The target is an acyl carrier protein from Erysipelotrichaceae. The site is a mostly helical surface with adjoining loop residues, and the binder is a nanobody with three binding loops, CDR1 to CDR3.

Target sequence: MIKFWQGESLMNYLEVLDQLVREYAPDHHNLTPETTFEELGMDGIDLVDFMLKVEEKFDIVVPDSKMLDLHSIQDVLDMISESTGQEEKY

Starting nanobody: QVQLQESGGGLVQPGGSLRLSCAASGFTFSDRSMRWYRQAPGEEREFVAFIFRDGSYTNYADSVKGRFTISRDNGKNTLYLQMNSLKPEDTAVYFCVAPNDPYELSWGQGTQVTVSS

Predicted starting complex, target first:
Amino acid sequence: MIKFWQGESLMNYLEVLDQLVREYAPDHHNLTPETTFEELGMDGIDLVDFMLKVEEKFDIVVPDSKMLDLHSIQDVLDMISESTGQEEKY
Amino acid sequence: QVQLQESGGGLVQPGGSLRLSCAASGFTFSDRSMRWYRQAPGEEREFVAFIFRDGSYTNYADSVKGRFTISRDNGKNTLYLQMNSLKPEDTAVYFCVAPNDPYELSWGQGTQVTVSS
């Protein structure tokens, strides 16, 4: 099931991910949830490096199996949501 | 059942060195990237270092870059952290970490590193 972040929180996450992706794909135009890593020209090492930056930025830990299943930006957004619990737990 | 056992902690003076080890069992070690985390008293757990499953890529927290080196020996199912130029700020319990699906973590018991000032 694809989940979408609503409102300004989604825009903030996409902006952060857009900045992080520029190190690997400086010529991309617009990042959308549907953008694939194949379209961005990112290989497996790039994805691992990128996900470590995502982990630091969002204060999460992502299992290797999830890193290896990444295809699109939506997958990263889903992972951030799942790792943080999406809900305020406090 | 994932088992992680850290060792090698101790008391050192500033500028000293320690080498931590983590013995891993209960899973295929060579299939998993590994991490070191640390936790100082009253603080949240903090990322220290990452190493890819085959050892081809490493990454470090800014605070330890140039001083700490993560490595692994997949033939011995062992993860290492070489810590040089230790500072009082490095005082913490150090944890070996293996990630699991879905978003579970397997943590060792930790090994205490104390750098006295």

Every structure and binding effect here is computed, not measured. Numbering runs sequentially along each chain, without an antibody scheme. Each step is compared with the parent sequence, the best design so far.

## Step 1

Q: What does mutating arginine 53 to histidine in CDR2 do?

A: The design ranks lower. Arg53 only grazes target Leu68, and the variant cannot be placed reliably. So slight a contact does not explain the drop.

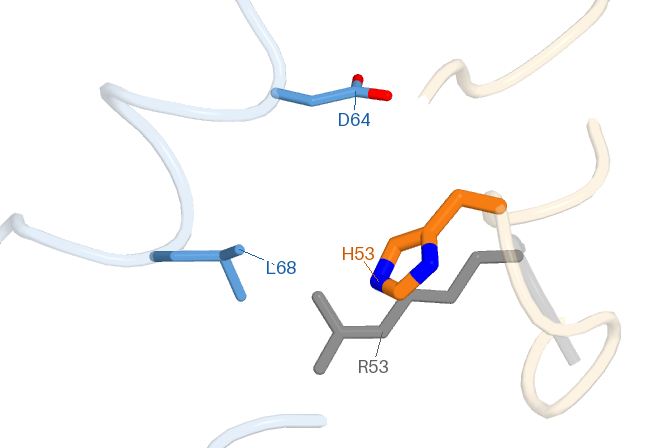
Arginine 53 (gray) to histidine (orange), with target Asp64 and Leu68 (blue). Each close-up shows one of several predicted models, with close polar atoms joined by dashes; some don't hold up in repeat predictions, and the text doesn't count them.

## Step 2

Q: How does phenylalanine 52 to valine in CDR2 fare alongside asparagine 100 to leucine and tyrosine 103 to lysine in CDR3?

A: The combination ranks lower, with no dependable pose. In the parent sequence, Phe52 rests on target Val48 and Asn100 skims Pro63. Binder Tyr103 covers target Pro63, Met79, Glu82 and Ser83, hydrogen bonding to Glu82. Losing two aromatic rings may cost packing, but no mutation is isolated.

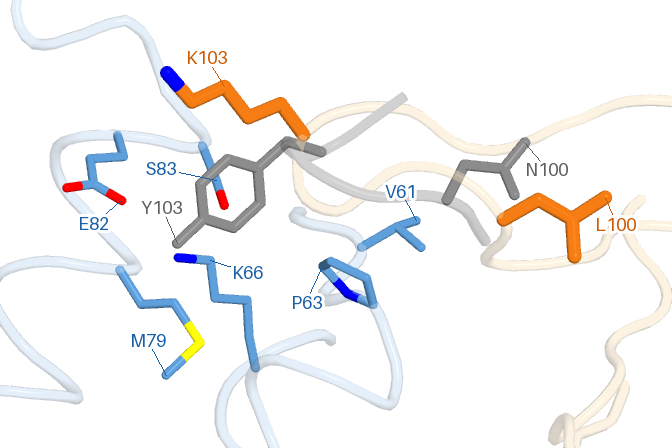
Tyrosine 103 to lysine and asparagine 100 to leucine, overlaid on the parent pose near target Pro63 and Glu82.

## Step 3

Q: What follows from phenylalanine 50 to leucine and phenylalanine 52 to methionine in CDR2, plus proline 99 to arginine in CDR3?

A: This variant ranks lower, and its placement is uncertain. Both rings originally meet target Val48, with Phe50 also reaching Leu52, while Pro99 brushes target Val62, Pro63 and Asp64. Reduced hydrophobic cover or arginine's bulk could be responsible.

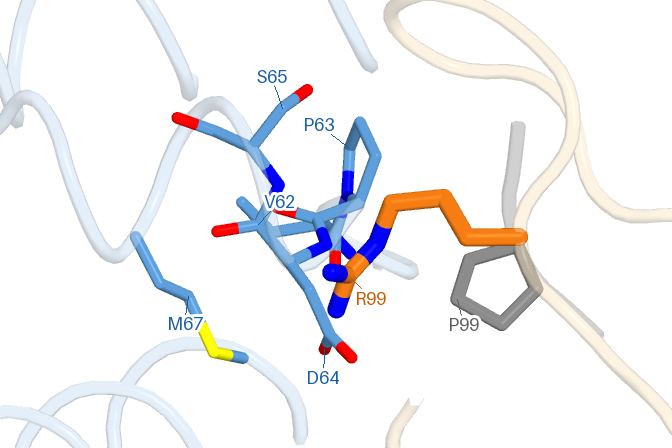
Proline 99 to arginine, overlaid on the parent pose near target Val62, Pro63 and Asp64.

## Step 4

Q: Does serine 33 to tyrosine in CDR1 help?

A: No, it ranks lower. Ser33 hydrogen bonds to target Asp64 through both backbone and side chain. The variant finds no clear pose, perhaps because a large ring cannot fit where the small hydroxyl does.

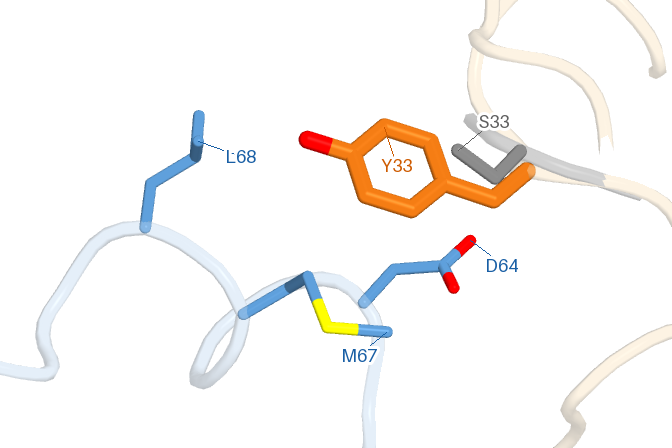
Serine 33 to tyrosine, with target Asp64, Met67 and Leu68.

## Step 5

Q: What about arginine 35 to histidine, also in CDR1?

A: It ranks lower. Arg35 forms a salt bridge with target Glu55 and a hydrogen bond to the Val62 backbone. Histidine, shorter and mostly neutral, probably cannot replace these, though its own contacts are unresolved.

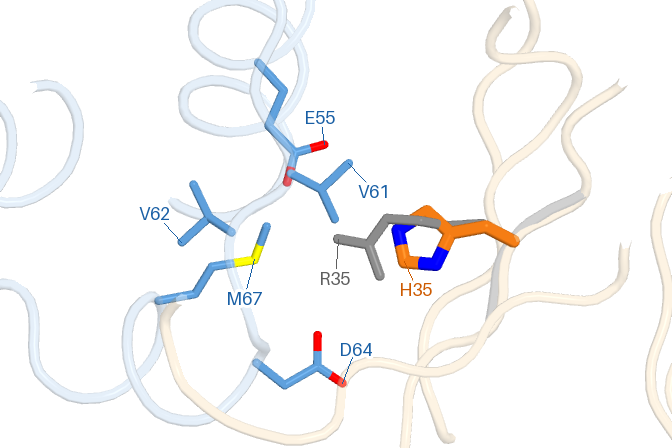
Arginine 35 to histidine, overlaid on the parent pose near target Glu55 and Val62.

## Step 6

Q: What happens with serine 33 to alanine, arginine 53 to alanine and glutamate 104 to glycine, one in each CDR?

A: Together they rank lower, without a trustworthy pose. Arg53 scarcely reaches target Leu68, and Glu104 has no steady partner. Removing the Ser33 hydroxyl that bonds to target Asp64 is a plausible but unproven cause.

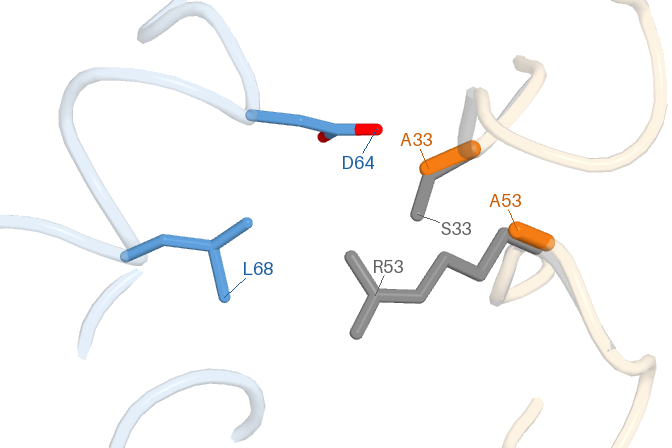
Serine 33 and arginine 53 to alanine, overlaid on the parent pose near target Asp64 and Leu68.

## Step 7

Q: How does tyrosine 103 to asparagine in CDR3 compare?

A: The mutant ranks lower and has no settled position. Asparagine can hydrogen bond, but is probably too small to reach target Glu82 while covering Pro63, Met79 and Ser83 as tyrosine does.

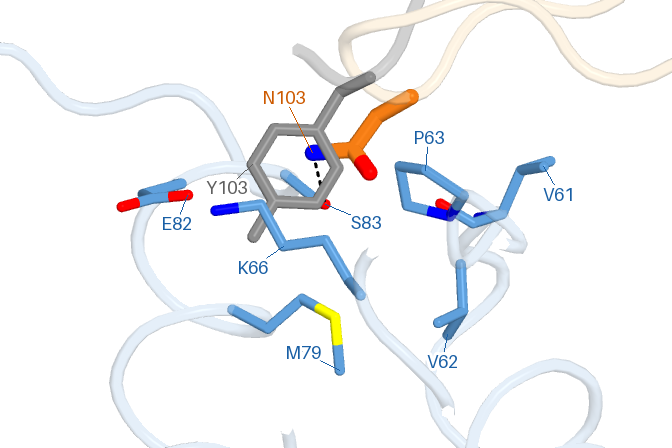
Tyrosine 103 to asparagine, with target Pro63, Met79, Glu82 and Ser83.

## Step 8

Q: Is phenylalanine 50 to methionine in CDR2 an improvement?

A: No, the design ranks lower. Phe50 lies against target Val48 and Leu52, whereas methionine's placement is unclear. Both are hydrophobic, so the ring's shape and rigidity may matter.

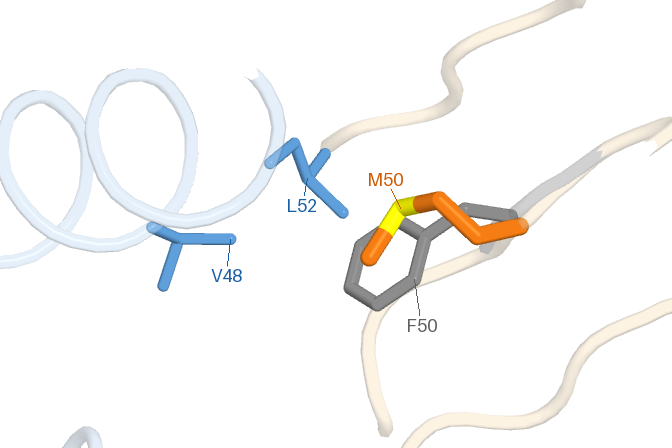
Phenylalanine 50 to methionine, overlaid on the parent pose near target Val48 and Leu52.

## Step 9

Q: What does proline 99 to valine in CDR3 do?

A: It ranks far higher and becomes the parent sequence. Proline only brushes target Val62, Pro63 and Asp64, while valine nestles against Val61 and Pro63. Its branched side chain may fit this nonpolar stretch better, and removing proline's ring may let the backbone adjust.

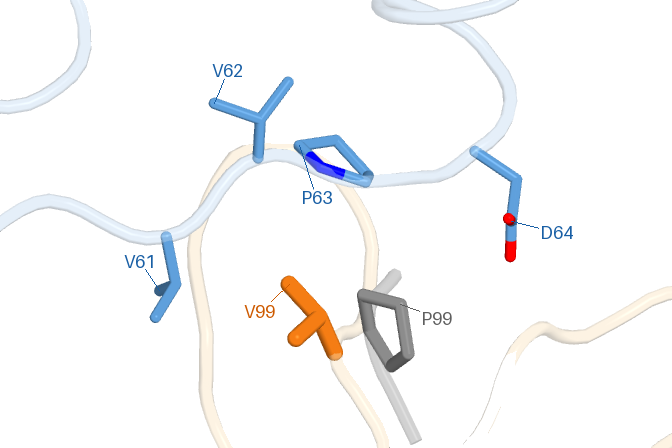
Proline 99 to valine, with target Val61, Val62, Pro63 and Asp64.

## Step 10

Q: How do arginine 35 to lysine, arginine 53 to tyrosine and tyrosine 103 to phenylalanine, spanning all three CDRs, fare?

A: They rank far lower, and no reliable complex emerges. Lysine may reach target Glu55 less well than arginine, phenylalanine lacks a hydroxyl to offer target Glu82, and Tyr53 puts a ring where arginine grazes target Leu68. These effects cannot be separated.

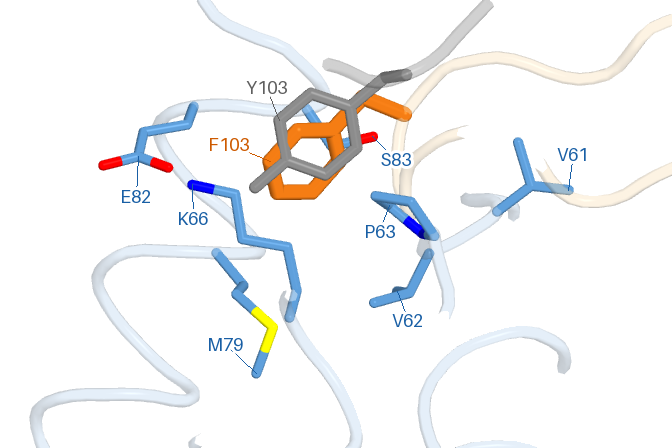
Tyrosine 103 to phenylalanine, overlaid on the parent pose near target Pro63, Lys66 and Glu82.

## Step 11

Q: What comes of aspartate 101 to valine in CDR3?

A: The result ranks far lower. Asp101 leans on target Pro63 and hydrogen bonds to Ser65, while the variant's pose is uncertain. A nonpolar side chain may suit this spot poorly.

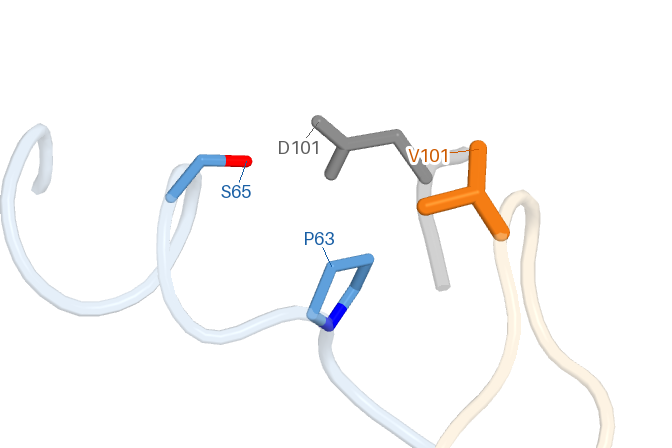
Aspartate 101 to valine, with target Pro63 and Ser65.

## Step 12

Q: What about serine 56 to aspartate and tyrosine 57 to arginine in CDR2, with leucine 105 to lysine in CDR3?

A: This set ranks far lower. Tyr57 covers target Ile45, Val48, Asp49 and Leu52 and hydrogen bonds to Asp49, but arginine merely grazes Leu68. Binder position 56 still lacks a steady contact, and Lys105 keeps leucine's contact with target Val61. Elsewhere, Val99 and Asp101 lose their packing against target Pro63, and Asp101 its bond to Ser65. Losing tyrosine seems the likeliest cause, though it is not tested alone.

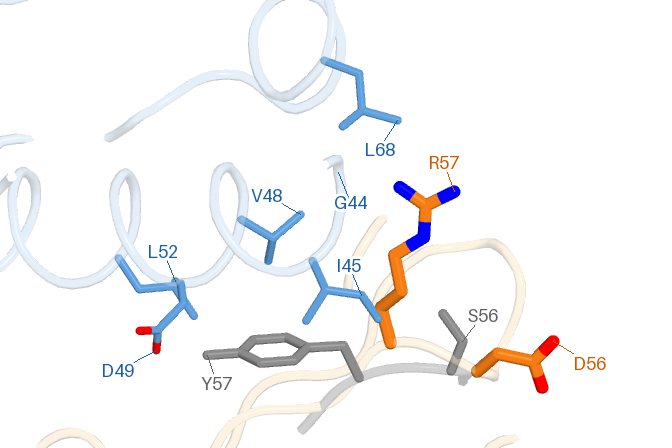
Tyrosine 57 to arginine and serine 56 to aspartate, with target Val48, Asp49, Leu52 and Leu68.

## Step 13

Q: Does leucine 105 to proline in CDR3 help?

A: No, it ranks far lower. Leu105 sits against target Val61, and the variant cannot be positioned with confidence. Proline may shorten that reach or distort the backbone.

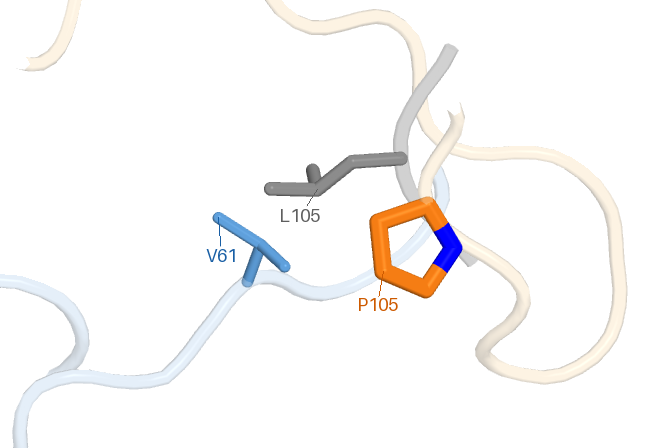
Leucine 105 to proline, with target Val61.

## Step 14

Q: What follows from serine 56 to glutamate in CDR2, plus proline 102 to aspartate and glutamate 104 to glycine in CDR3?

A: The design ranks higher, and all three mutations carry forward. Of the old residues, only Pro102 even brushes the target, at Pro63. None of the new ones makes a steady contact, and Asp101 loses its packing against target Pro63, so contacts do not explain the gain.

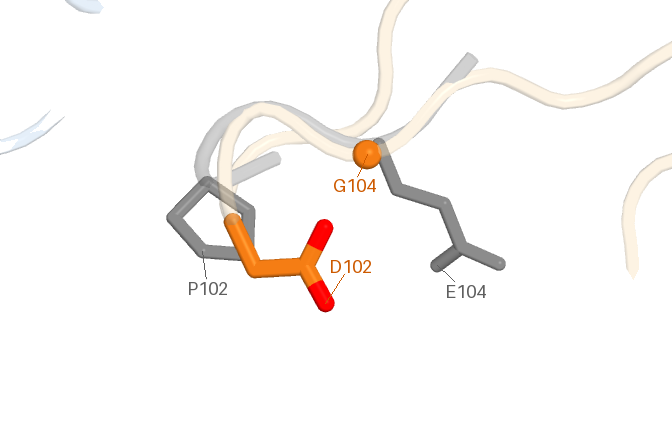
Proline 102 to aspartate and glutamate 104 to glycine, with no target residue close enough to draw.

## Step 15

Q: How does aspartate 101 to valine fare in this altered CDR3?

A: Again it ranks far lower. The hydrogen bond to target Ser65 gives way to a glancing contact with Pro63. Binder Phe52 also loses target Leu68, and Val99 loses target Val62, suggesting a wider disturbance.

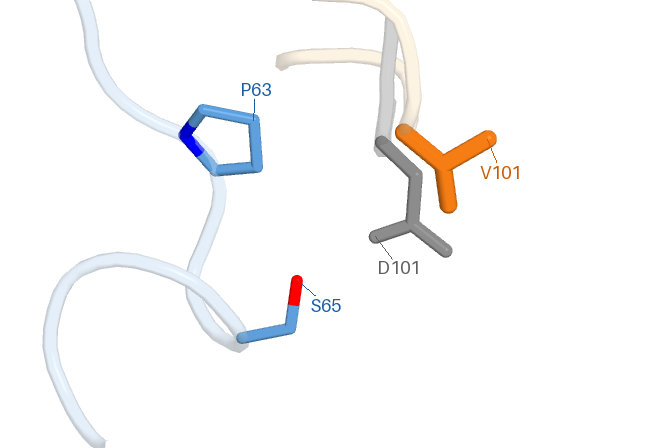
Aspartate 101 to valine, with target Pro63 and Ser65.

## Step 16

Q: What does valine 99 to threonine in CDR3 do?

A: It ranks higher and is kept. Valine meets target Val61, Val62 and Pro63, whereas the similarly shaped but polar threonine retains only Pro63. However, binder Phe50 and Phe52 gain target Met67, and Arg53 hydrogen bonds to the backbone of target Asp64. These gains may outweigh Tyr103 losing target Lys66 and Asp101 losing its bond to target Ser65. That bond alone therefore seems unlikely to explain the preference for Asp101.

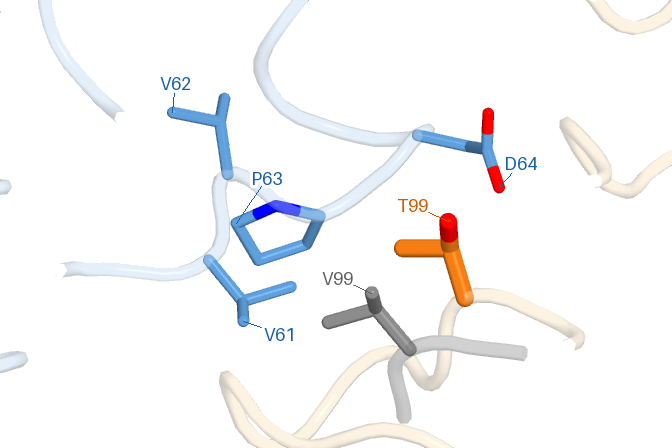
Valine 99 to threonine, with target Val61, Val62, Pro63 and Asp64.

## What the predictions favor

The best design comes from step 16 and carries serine 56 to glutamate, proline 99 to threonine, proline 102 to aspartate and glutamate 104 to glycine. It ranks far higher than the start, with a moderately confident predicted interface.

Final nanobody: QVQLQESGGGLVQPGGSLRLSCAASGFTFSDRSMRWYRQAPGEEREFVAFIFRDGEYTNYADSVKGRFTISRDNGKNTLYLQMNSLKPEDTAVYFCVATNDDYGLSWGQGTQVTVSS

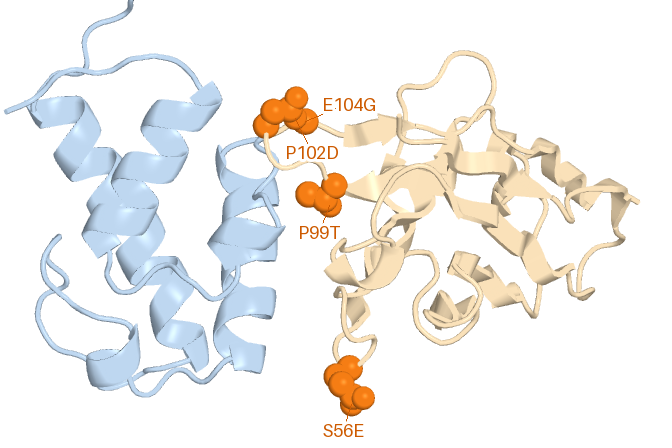
The final complex, with the target pale blue, the binder pale orange and mutated side chains as orange spheres.

The predictions favor aromatic binder residues over the target's hydrophobic patches. Phe50, Phe52 and Tyr57 together cover target Val48, Leu52 and Met67, while Tyr103 covers target Pro63 and Met79. The evidence for Phe52 and Tyr57 comes only from combined mutations.

The target's acidic residues call for polar partners: small Ser33 for Asp64, long, positive Arg35 for Glu55, and the two tyrosines for Asp49 and Glu82. Binder position 99 does best with a compact, branched side chain beside target Pro63, threonine ahead of valine.

The predictions also favor keeping binder Arg53, Asp101 and Leu105. They disfavor replacing the interface rings, adding bulk at 33, putting valine at 101, and using proline at 99 or 105.